# An antibody Fv against a bacterial thioredoxin-like protein

The binder covers a patch made of the ends of two helices, a loop leading into a strand, and the N-terminus of its target, a bacterial thioredoxin-like fold domain-containing protein.

Target: MKSVKVFGPGCKRCETTEKMVRDAAAKLGIDVAIEKVTDARSIAIAGVMSTPGLAVDGKLVHAGGLPDEARLEKWLTA

Starting Fv: VH: QVQLVQSGAEVKKPGASVKVSCKASGYTSDVRLYHWVRQAPGQGLEWMGRIVITLGTTKYAPRLQDRVTMTRDTSTSTVYMELSSLRSEDTAVYYCARRQKPSTSDSSPLDYWGQGTTVTVSS VL: DVVMTQSPLSLPVTLGQPASISCKSSQSLQHNKDLTFLNWFQQRPGQSPRRLIYKASNRASGVPDRFSGSGSGTDFTLKISRVEAEDVGVYYCMQTKTEPLTFGQGTRLEIK

Predicted complex (target, then binder):
């Protein structure tokens, strides 16, 4: 199981990022636990300078714009 | 339905290496994560690691990480597990396994198992 | 590593009687109310393991309804309501919350 945090205020790109994570996990055949982090203070503390941000197992791997699908696959299986 | 077909039994001497193959055949779904599990005679199951068949990236059980290597051949839909510096305690049945289908709702990572490959390490 | 402890390790049962196997984990296997990373497997003599239960309580396809799983957090149970001759084998619990994936020691079910 991978633990994933999606950082952002709940915008359309943040929702798309969450869907991308779920779709990638299904193709990889792994379980993911997704937490949405919408609190502005928590987003800033995590070091997310531009949303959507993405952390996998506590490590920030992406910030700003939609993630690349190939990179997402790599982060979910690191 | 997918079937996981493994290579045949092997007999090895201490210090050698063994490479076991696992081929996904029949109708297969887009499941990319393959696991290796072994079982010593009369003993329980031990997870060895897993490989992403598309990327080739791996994660190994810490107890084995210095001796195990997992690879794949995308042209033949085959994954491999190689164990080096074999010892008598490596005598076991080696299984590959994967999730049945790409879904978060109704499966687990080890739904389908290969038939097993017996590796015997003796002098 | 998450340690999985099964009891009993040996379980002789009379045909038609119920059987119950306990599995305890060293850490919670529950992420939330809907996500529990506990599985049960059956291994008949000379065969590969077969999944029985996923997410603690869901029967896998083709598994008879006499098998049921229950529990949450760190304590889990596999029950067979009426043991049949084909149920002979070793039963394993396994956690999938954290890598390395880890199994219980196994419970050998035999007909007495």
């Amino acid at each position: 199981m991978k633990s994933v945090k999606v950082f952002g205020p709940g915008c359309k790109r943040c929702e798309t990022t969450e869907k991308m994570v779920r779709d990638a996990a299904a193709k990889l055949g792994i379980d993911v636990a997704i937490e949405k982090v919408t609190d502005a203070r928590s987003i800033a503390i995590a070091g997310v300078m531009s949303t959507p941000g993405l952390a996998v197992d506590g490590k920030l791997v992406h910030a700003g714009g939609l993630p690349d699908e190939a990179r997402l696959e790599k982060w979910l299986t690191a | 339905q997918v079937q996981l077909v493994q290579s045949g039994a092997e007999v090895k001497k201490p210090g050698a290496s063994v490479k076991v193959s696992c081929k996904a055949s029949g109708y297969t779904s887009d499941v990319r994560l393959y696991h290796w599990v072994r079982q010593a005679p009369g003993q329980g199951l031990e997870w060895m690691g897993r490989i992403v068949i598309t990327l080739g990236t791996t994660k190994y059980a810490p107890r084995l990480q210095d001796r195990v290597t997992m690879t794949r051949d995308t042209s033949t839909s085959t994954v491999y597990m190689e164990l080096s510096s074999l010892r008598s305690e490596d005598t076991a049945v080696y299984y590959c396994a994967r999730r049945q289908k790409p879904s978060t709702s109704d499966s687990s990572p080890l739904d389908y198992w290969g038939q097993g490959t017996t590796v015997t390490v003796s002098s | 590593d998450v340690v999985m402890t099964q009891s009993p390790l040996s379980l002789p049962v009379t045909l038609g009687q119920p059987a119950s196997i306990s599995c305890k984990s060293s850490q919670s296997l529950q992420h939330n109310k809907d996500l529990t990373f506990l599985n049960w497997f059956q291994q008949r003599p000379g065969q590969s393991p077969r999944r029985l239960i996923y997410k603690a309580s869901n029967r896998a396809s083709g598994v008879p309804d006499r098998f049921s799983g229950s529990g949450s957090g760190t304590d889990f149970t596999l029950k067979i309501s009426r043991v049949e001759a084909e149920d002979v084998g070793v039963y394993y619990c396994m956690q999938t919350k954290t890598e390395p994936l880890t199994f219980g020691q196994g419970t050998r079910l035999e007909i007495k």

Every complex here is a computed model, and every outcome is a prediction drawn from it, not a measurement. Binder residues carry H: or L: for the heavy or light chain and are numbered sequentially along each, while target residues have no prefix. Each step is compared with the current lead, initially the starting Fv.

## H:D30->Q, H:R50->L and L:H31->M

Are these mutations bad news for predicted binding?

Yes, they are. In the lead, H:R50 hydrogen-bonds to the backbone of T77, L:H31 rests on A33, and H:D30 only grazes K27. Leucine cannot make that hydrogen bond, a possible cause, but the variant has no reliable pose to inspect.

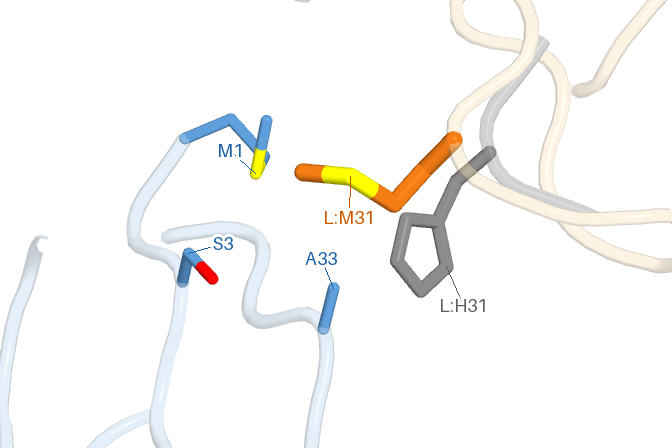
L:H31->M near M1, S3 and A33, with the old side chain gray, the new one orange and target residues blue. Each close-up shows one of several predicted models, with close polar atoms joined by dashes; only those that persist from model to model count as bonds in the text.

## H:V31->A, H:R32->I and L:F37->Y

Is this trio expected to increase affinity?

No, a large decrease is expected, and the pose becomes uncertain. H:V31 is peripheral, and tyrosine keeps the ring that L:F37 lays against M1 and D31. Isoleucine cannot reproduce the salt bridge from H:R32 to E73, though its share of the loss is unknown.

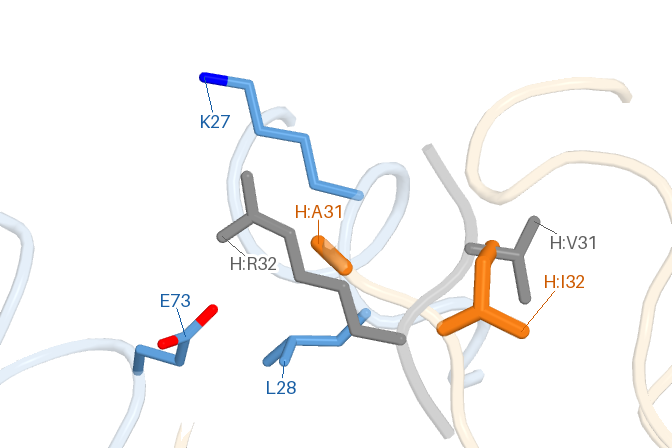
H:R32->I and H:V31->A overlaid on the lead's pose, near K27, L28 and E73.

## H:T54->S, H:R99->E and L:T96->S

Is predicted binding better after these mutations, or not?

It is worse, with no dependable pose. Serine could keep the bonds from H:T54 to E73 and from the L:T96 backbone to M1. Suspicion falls on H:R99 in CDR-H3, whose salt bridge with D31 would give way to repulsion.

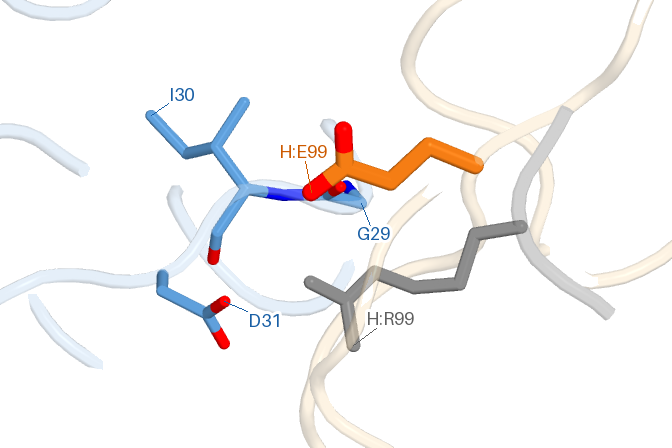
H:R99->E overlaid on the lead's pose, near G29, I30 and D31.

## H:T54->V and H:T57->H

Can this CDR-H2 pair be regarded as beneficial?

No, it is predicted to be detrimental. Valine lacks the hydroxyl that H:T54 offers E73, and histidine adds bulk where H:T57 skims T77. Either could matter, but the variant's placement is unresolved.

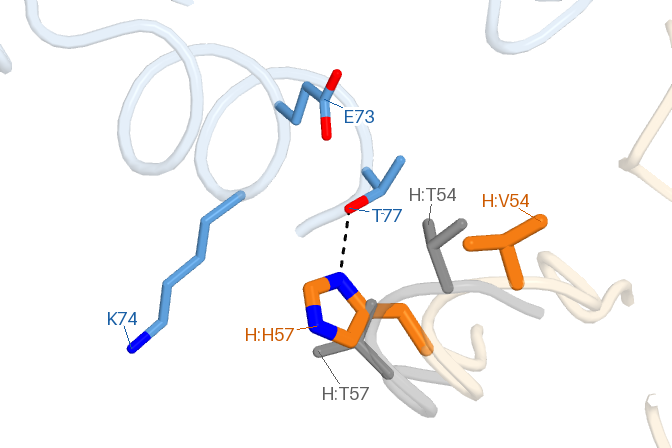
H:T57->H and H:T54->V near E73, K74 and T77.

## H:R32->P and L:K97->F

Are these mutations harmful or helpful to the modeled complex?

Very helpful, and the variant becomes the current lead. Proline in CDR-H1 keeps contact with L28 but gives up K27 and the E73 salt bridge, and H:T54 also loses its bond to E73. In CDR-L3, phenylalanine replaces lysine against M1. An aromatic ring suits methionine's nonpolar side chain and may outweigh those losses, although neither mutation is tested alone.

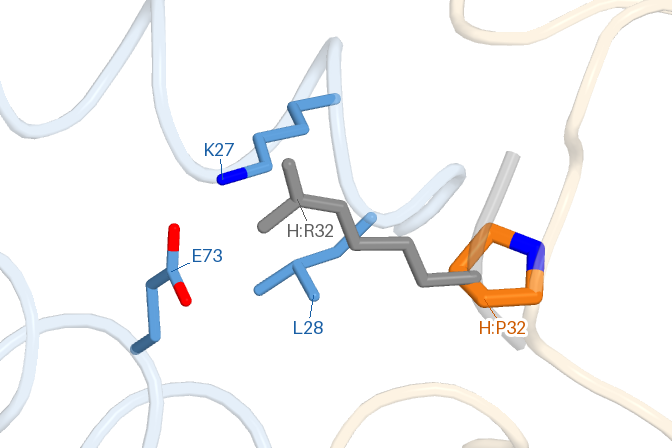
H:R32->P near K27, L28 and E73.

## H:L33->F and L:F97->I

Does this variant lose predicted affinity?

Yes, a great deal, and it has no trustworthy pose. H:L33 lies lightly along L28, G29 and I30, where a ring may not fit. Isoleucine also takes away the flat face that L:F97 presents to M1.

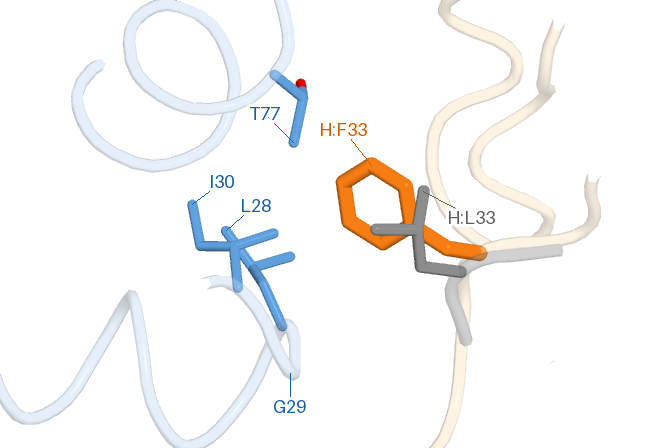
H:L33->F near L28, G29, I30 and T77.

## H:R50->I and L:F97->I

Is this pair bad news for predicted binding?

Yes, very bad news. Replacing H:R50 removes a positive charge near K2, but also the hydrogen bond to T77, and the ring against M1 goes again. Without a settled pose, these causes remain inferences.

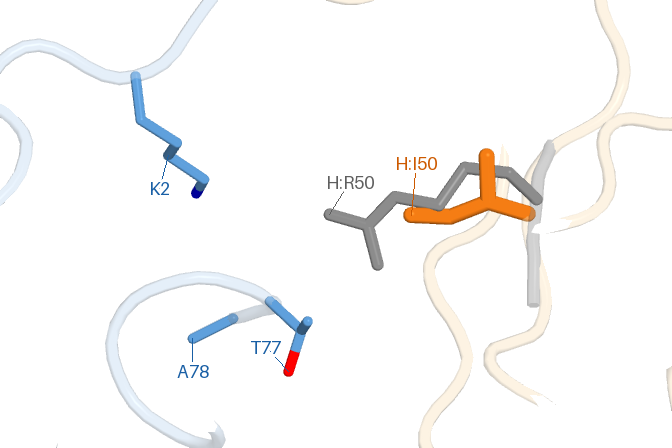
H:R50->I near K2, T77 and A78.

## H:P32->Q and H:R50->L

Is affinity expected to rise with these mutations?

No, a steep fall is expected, and the new contacts cannot be read reliably. Flexible, polar glutamine replaces the proline lying on L28. Leucine at H:50, like isoleucine, has no side-chain donor for the T77 backbone.

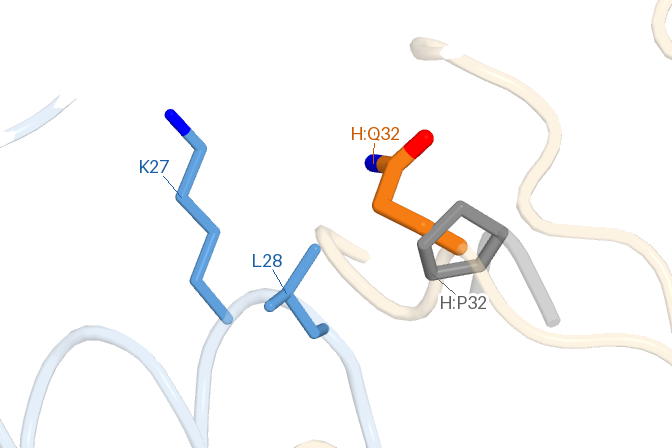
H:P32->Q near K27 and L28.

## H:P32->R, H:S107->G and L:L101->F

Is modeled binding better after this step, or not?

Better, yes, and all three mutations carry forward. H:R32 regains its backbone bond to K27 and its salt bridge with E73, despite sitting near K27's positive charge. Bonds from H:L33 to L28 and H:T54 to E73 return, and H:T104 meets A25. H:G107 only brushes D31, and L:101 makes no lasting target contact before or after, so any contribution from them is probably indirect.

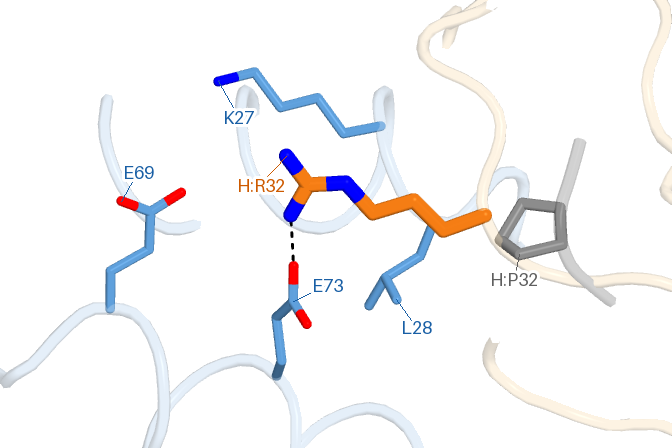
H:P32->R near K27, L28, E69 and E73.

## L:H31->W and L:T96->H

Can this light-chain pair be considered beneficial?

No, it is detrimental in the prediction. Tryptophan keeps M1 and A33 and adds S3, while L:H96 keeps the backbone bond to M1 and adds a hydrogen bond to D31. These contacts do not explain the decline.

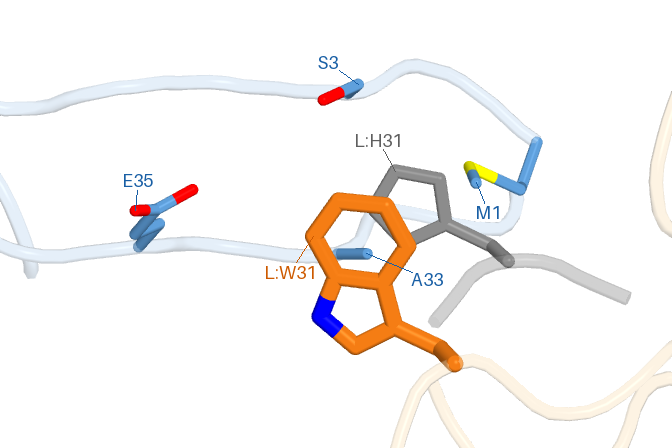
L:H31->W near M1, S3, A33 and E35.

## H:T54->S, H:R99->E and H:T104->G

Does this combination harm or help the modeled complex?

It harms it greatly, leaving no clear pose. Glutamate would again face the negative D31. Glycine also strips the side chain from H:T104, which touches A25, A26 and V32, and may loosen CDR-H3.

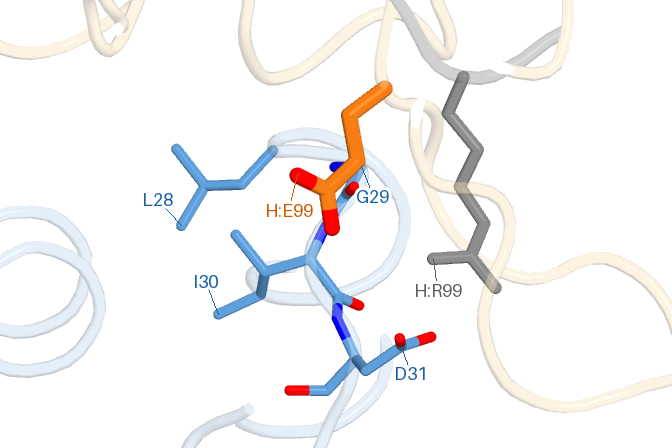
H:R99->E overlaid on the lead's pose, near L28, G29, I30 and D31.

## H:P102->F, H:P109->R and L:T96->L

Does this variant lose predicted affinity?

Yes, heavily. H:F102 loses proline's contact with A26, and H:109 shifts from D31 to G29 and I30. The H:R99 salt bridge disappears, and H:T104 leaves A25 and A26. L:L96 keeps its backbone bond to M1, so a disturbed CDR-H3 seems the likelier cause.

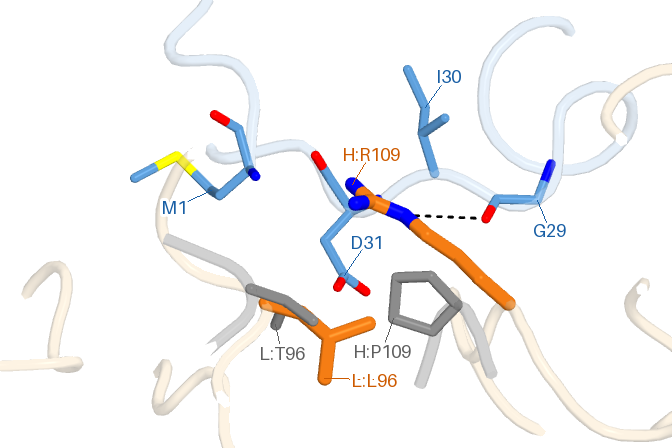
H:P109->R and L:T96->L near M1, G29, I30 and D31.

## H:T104->Y and L:F37->Y

Are these tyrosines bad news for predicted binding?

No, they are good news, and both join the current lead. H:Y104 keeps threonine's contacts, reaches R22 and bonds backbone to backbone with V32, while H:S103 gains a backbone bond to A26. L:Y37 sits on M1 and D31 as before. The larger side chain may seat CDR-H3 better on the helix, though the two mutations are not separated.

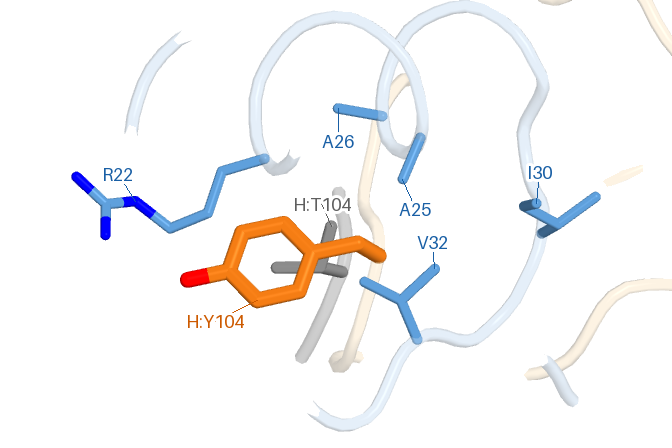
H:T104->Y near R22, A25, A26, I30 and V32.

## H:L33->P and H:L55->G

Is this pair expected to increase affinity?

No, a large decrease is expected. Proline, which has no backbone NH, touches G29 but loses the bond to L28, and neighboring H:R32 lets go of K27. Glycine abandons the contact that H:L55 makes with E73 and K74, so the hold on both helices appears to suffer.

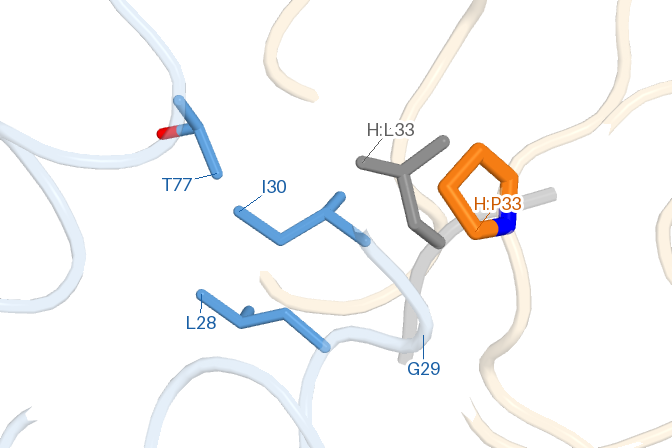
H:L33->P near L28, G29, I30 and T77.

## H:R32->F and L:T96->Y

Is predicted binding better with these aromatic residues, or not?

It is much worse. H:F32 still lies against K27 and L28 but loses the backbone bond and the E73 salt bridge. L:Y96 adds contact with D31, yet H:T54 parts from E73, H:Y104 from A26 and L:L35 from A33. Since an earlier lead manages without the arginine, this wider disruption may be what counts.

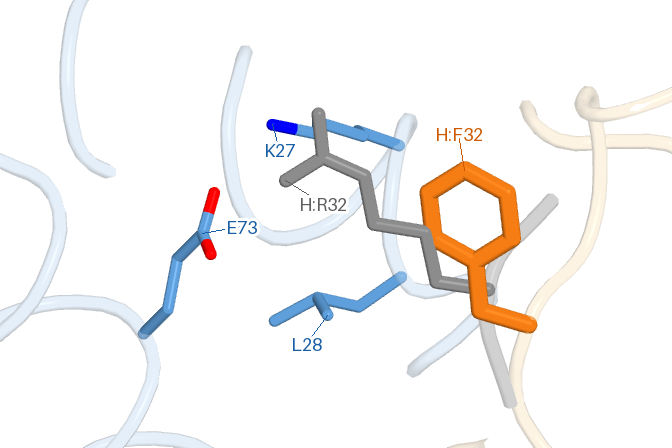
H:R32->F near K27, L28 and E73.

## H:R32->F, H:L33->I and H:R99->S

Can these mutations be regarded as beneficial for engaging the target?

No, they are predicted to be highly detrimental, and no credible pose emerges. The arginines that pair with E73 and D31 go together, and beta-branched isoleucine may strain the H:33 backbone bond to L28.

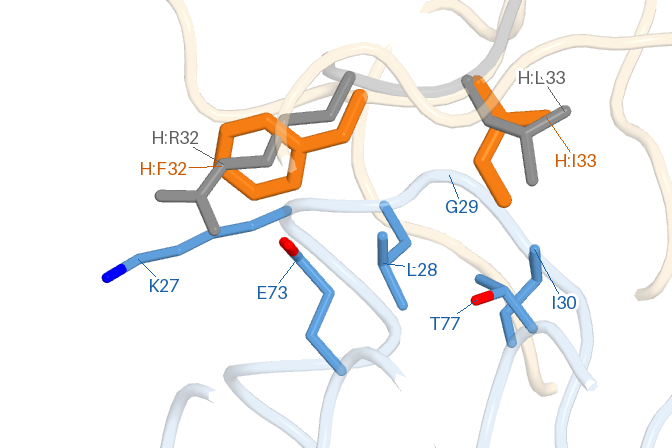
H:R32->F and H:L33->I overlaid on the lead's pose, near K27, L28, G29, I30, E73 and T77.

## H:R99->W and L:L35->W

Are these tryptophans harmful or helpful to the modeled complex?

Very harmful. L:W35 stays on A33, but H:W99 hardly reaches L28 and G29, losing arginine's bonds to G29 and D31. H:K101 pairs with D31 instead, while H:R32 and H:L33 lose contacts with L28, and H:P102 with A26. A substitute charge is apparently not enough here.

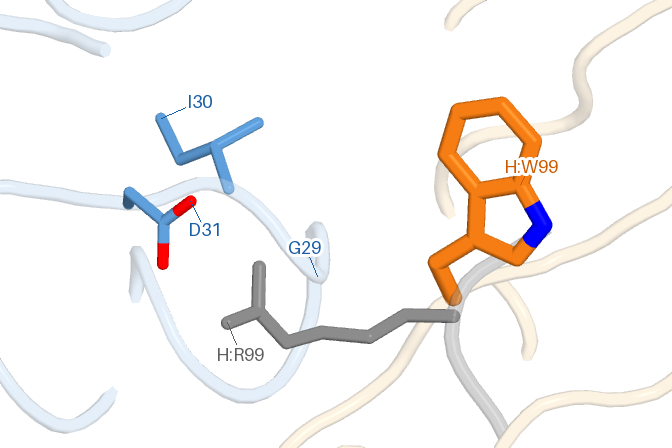
H:R99->W near G29, I30 and D31.

## H:R32->E, H:S103->F and L:F97->P

Does this variant lose predicted affinity?

Yes, sharply, and its pose is undetermined. Glutamate would probably repel E73, and phenylalanine may crowd the spot where H:S103 bonds to A26. Proline removes the ring on M1 and may upset the backbone bond there.

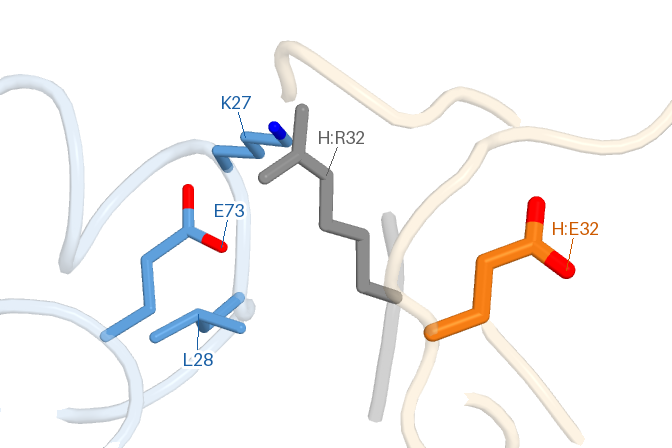
H:R32->E near K27, L28 and E73.

## The final design

The best design is the lead formed by H:T104->Y and L:F37->Y, which also carries L:K97->F, H:S107->G and L:L101->F. It is predicted to bind far better than the start, with a confidently modeled interface.

Final Fv: VH: QVQLVQSGAEVKKPGASVKVSCKASGYTSDVRLYHWVRQAPGQGLEWMGRIVITLGTTKYAPRLQDRVTMTRDTSTSTVYMELSSLRSEDTAVYYCARRQKPSYSDGSPLDYWGQGTTVTVSS VL: DVVMTQSPLSLPVTLGQPASISCKSSQSLQHNKDLTYLNWFQQRPGQSPRRLIYKASNRASGVPDRFSGSGSGTDFTLKISRVEAEDVGVYYCMQTFTEPFTFGQGTRLEIK

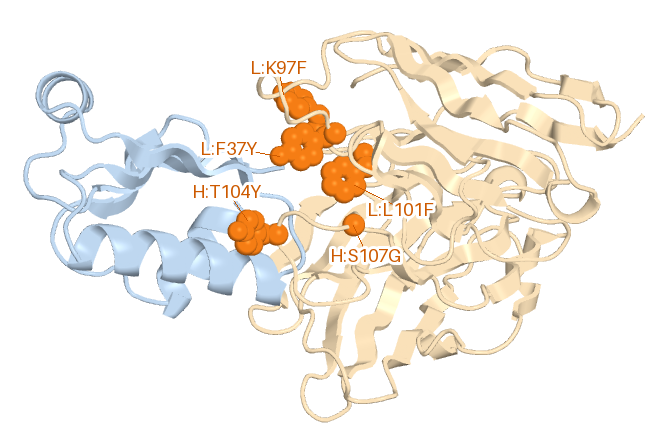
The final complex, with the target pale blue, the binder pale orange and side chains that differ from the start as orange spheres.

## What does this target want from a binder?

The predictions favor arginine at H:99 for D31 and G29, and at H:50 for the T77 backbone. Around E73, they favor arginine at H:32, threonine at H:54 and leucine at H:55, although proline at H:32 also appears in one much improved variant. Aromatic rings are favored at L:97 against M1, at L:37 against M1 and D31, and at H:104 along R22, A25 and A26. Backbone bonds from H:32, H:33, H:103, H:104, L:96 and L:97 suggest that loop shape matters too.

The predictions disfavor acidic residues facing D31 or E73, replacing H:L33, cutting H:55 or H:104 down to glycine, and adding bulk at L:96, H:102 or H:109. Because every step combines mutations, these preferences for single positions remain inferences.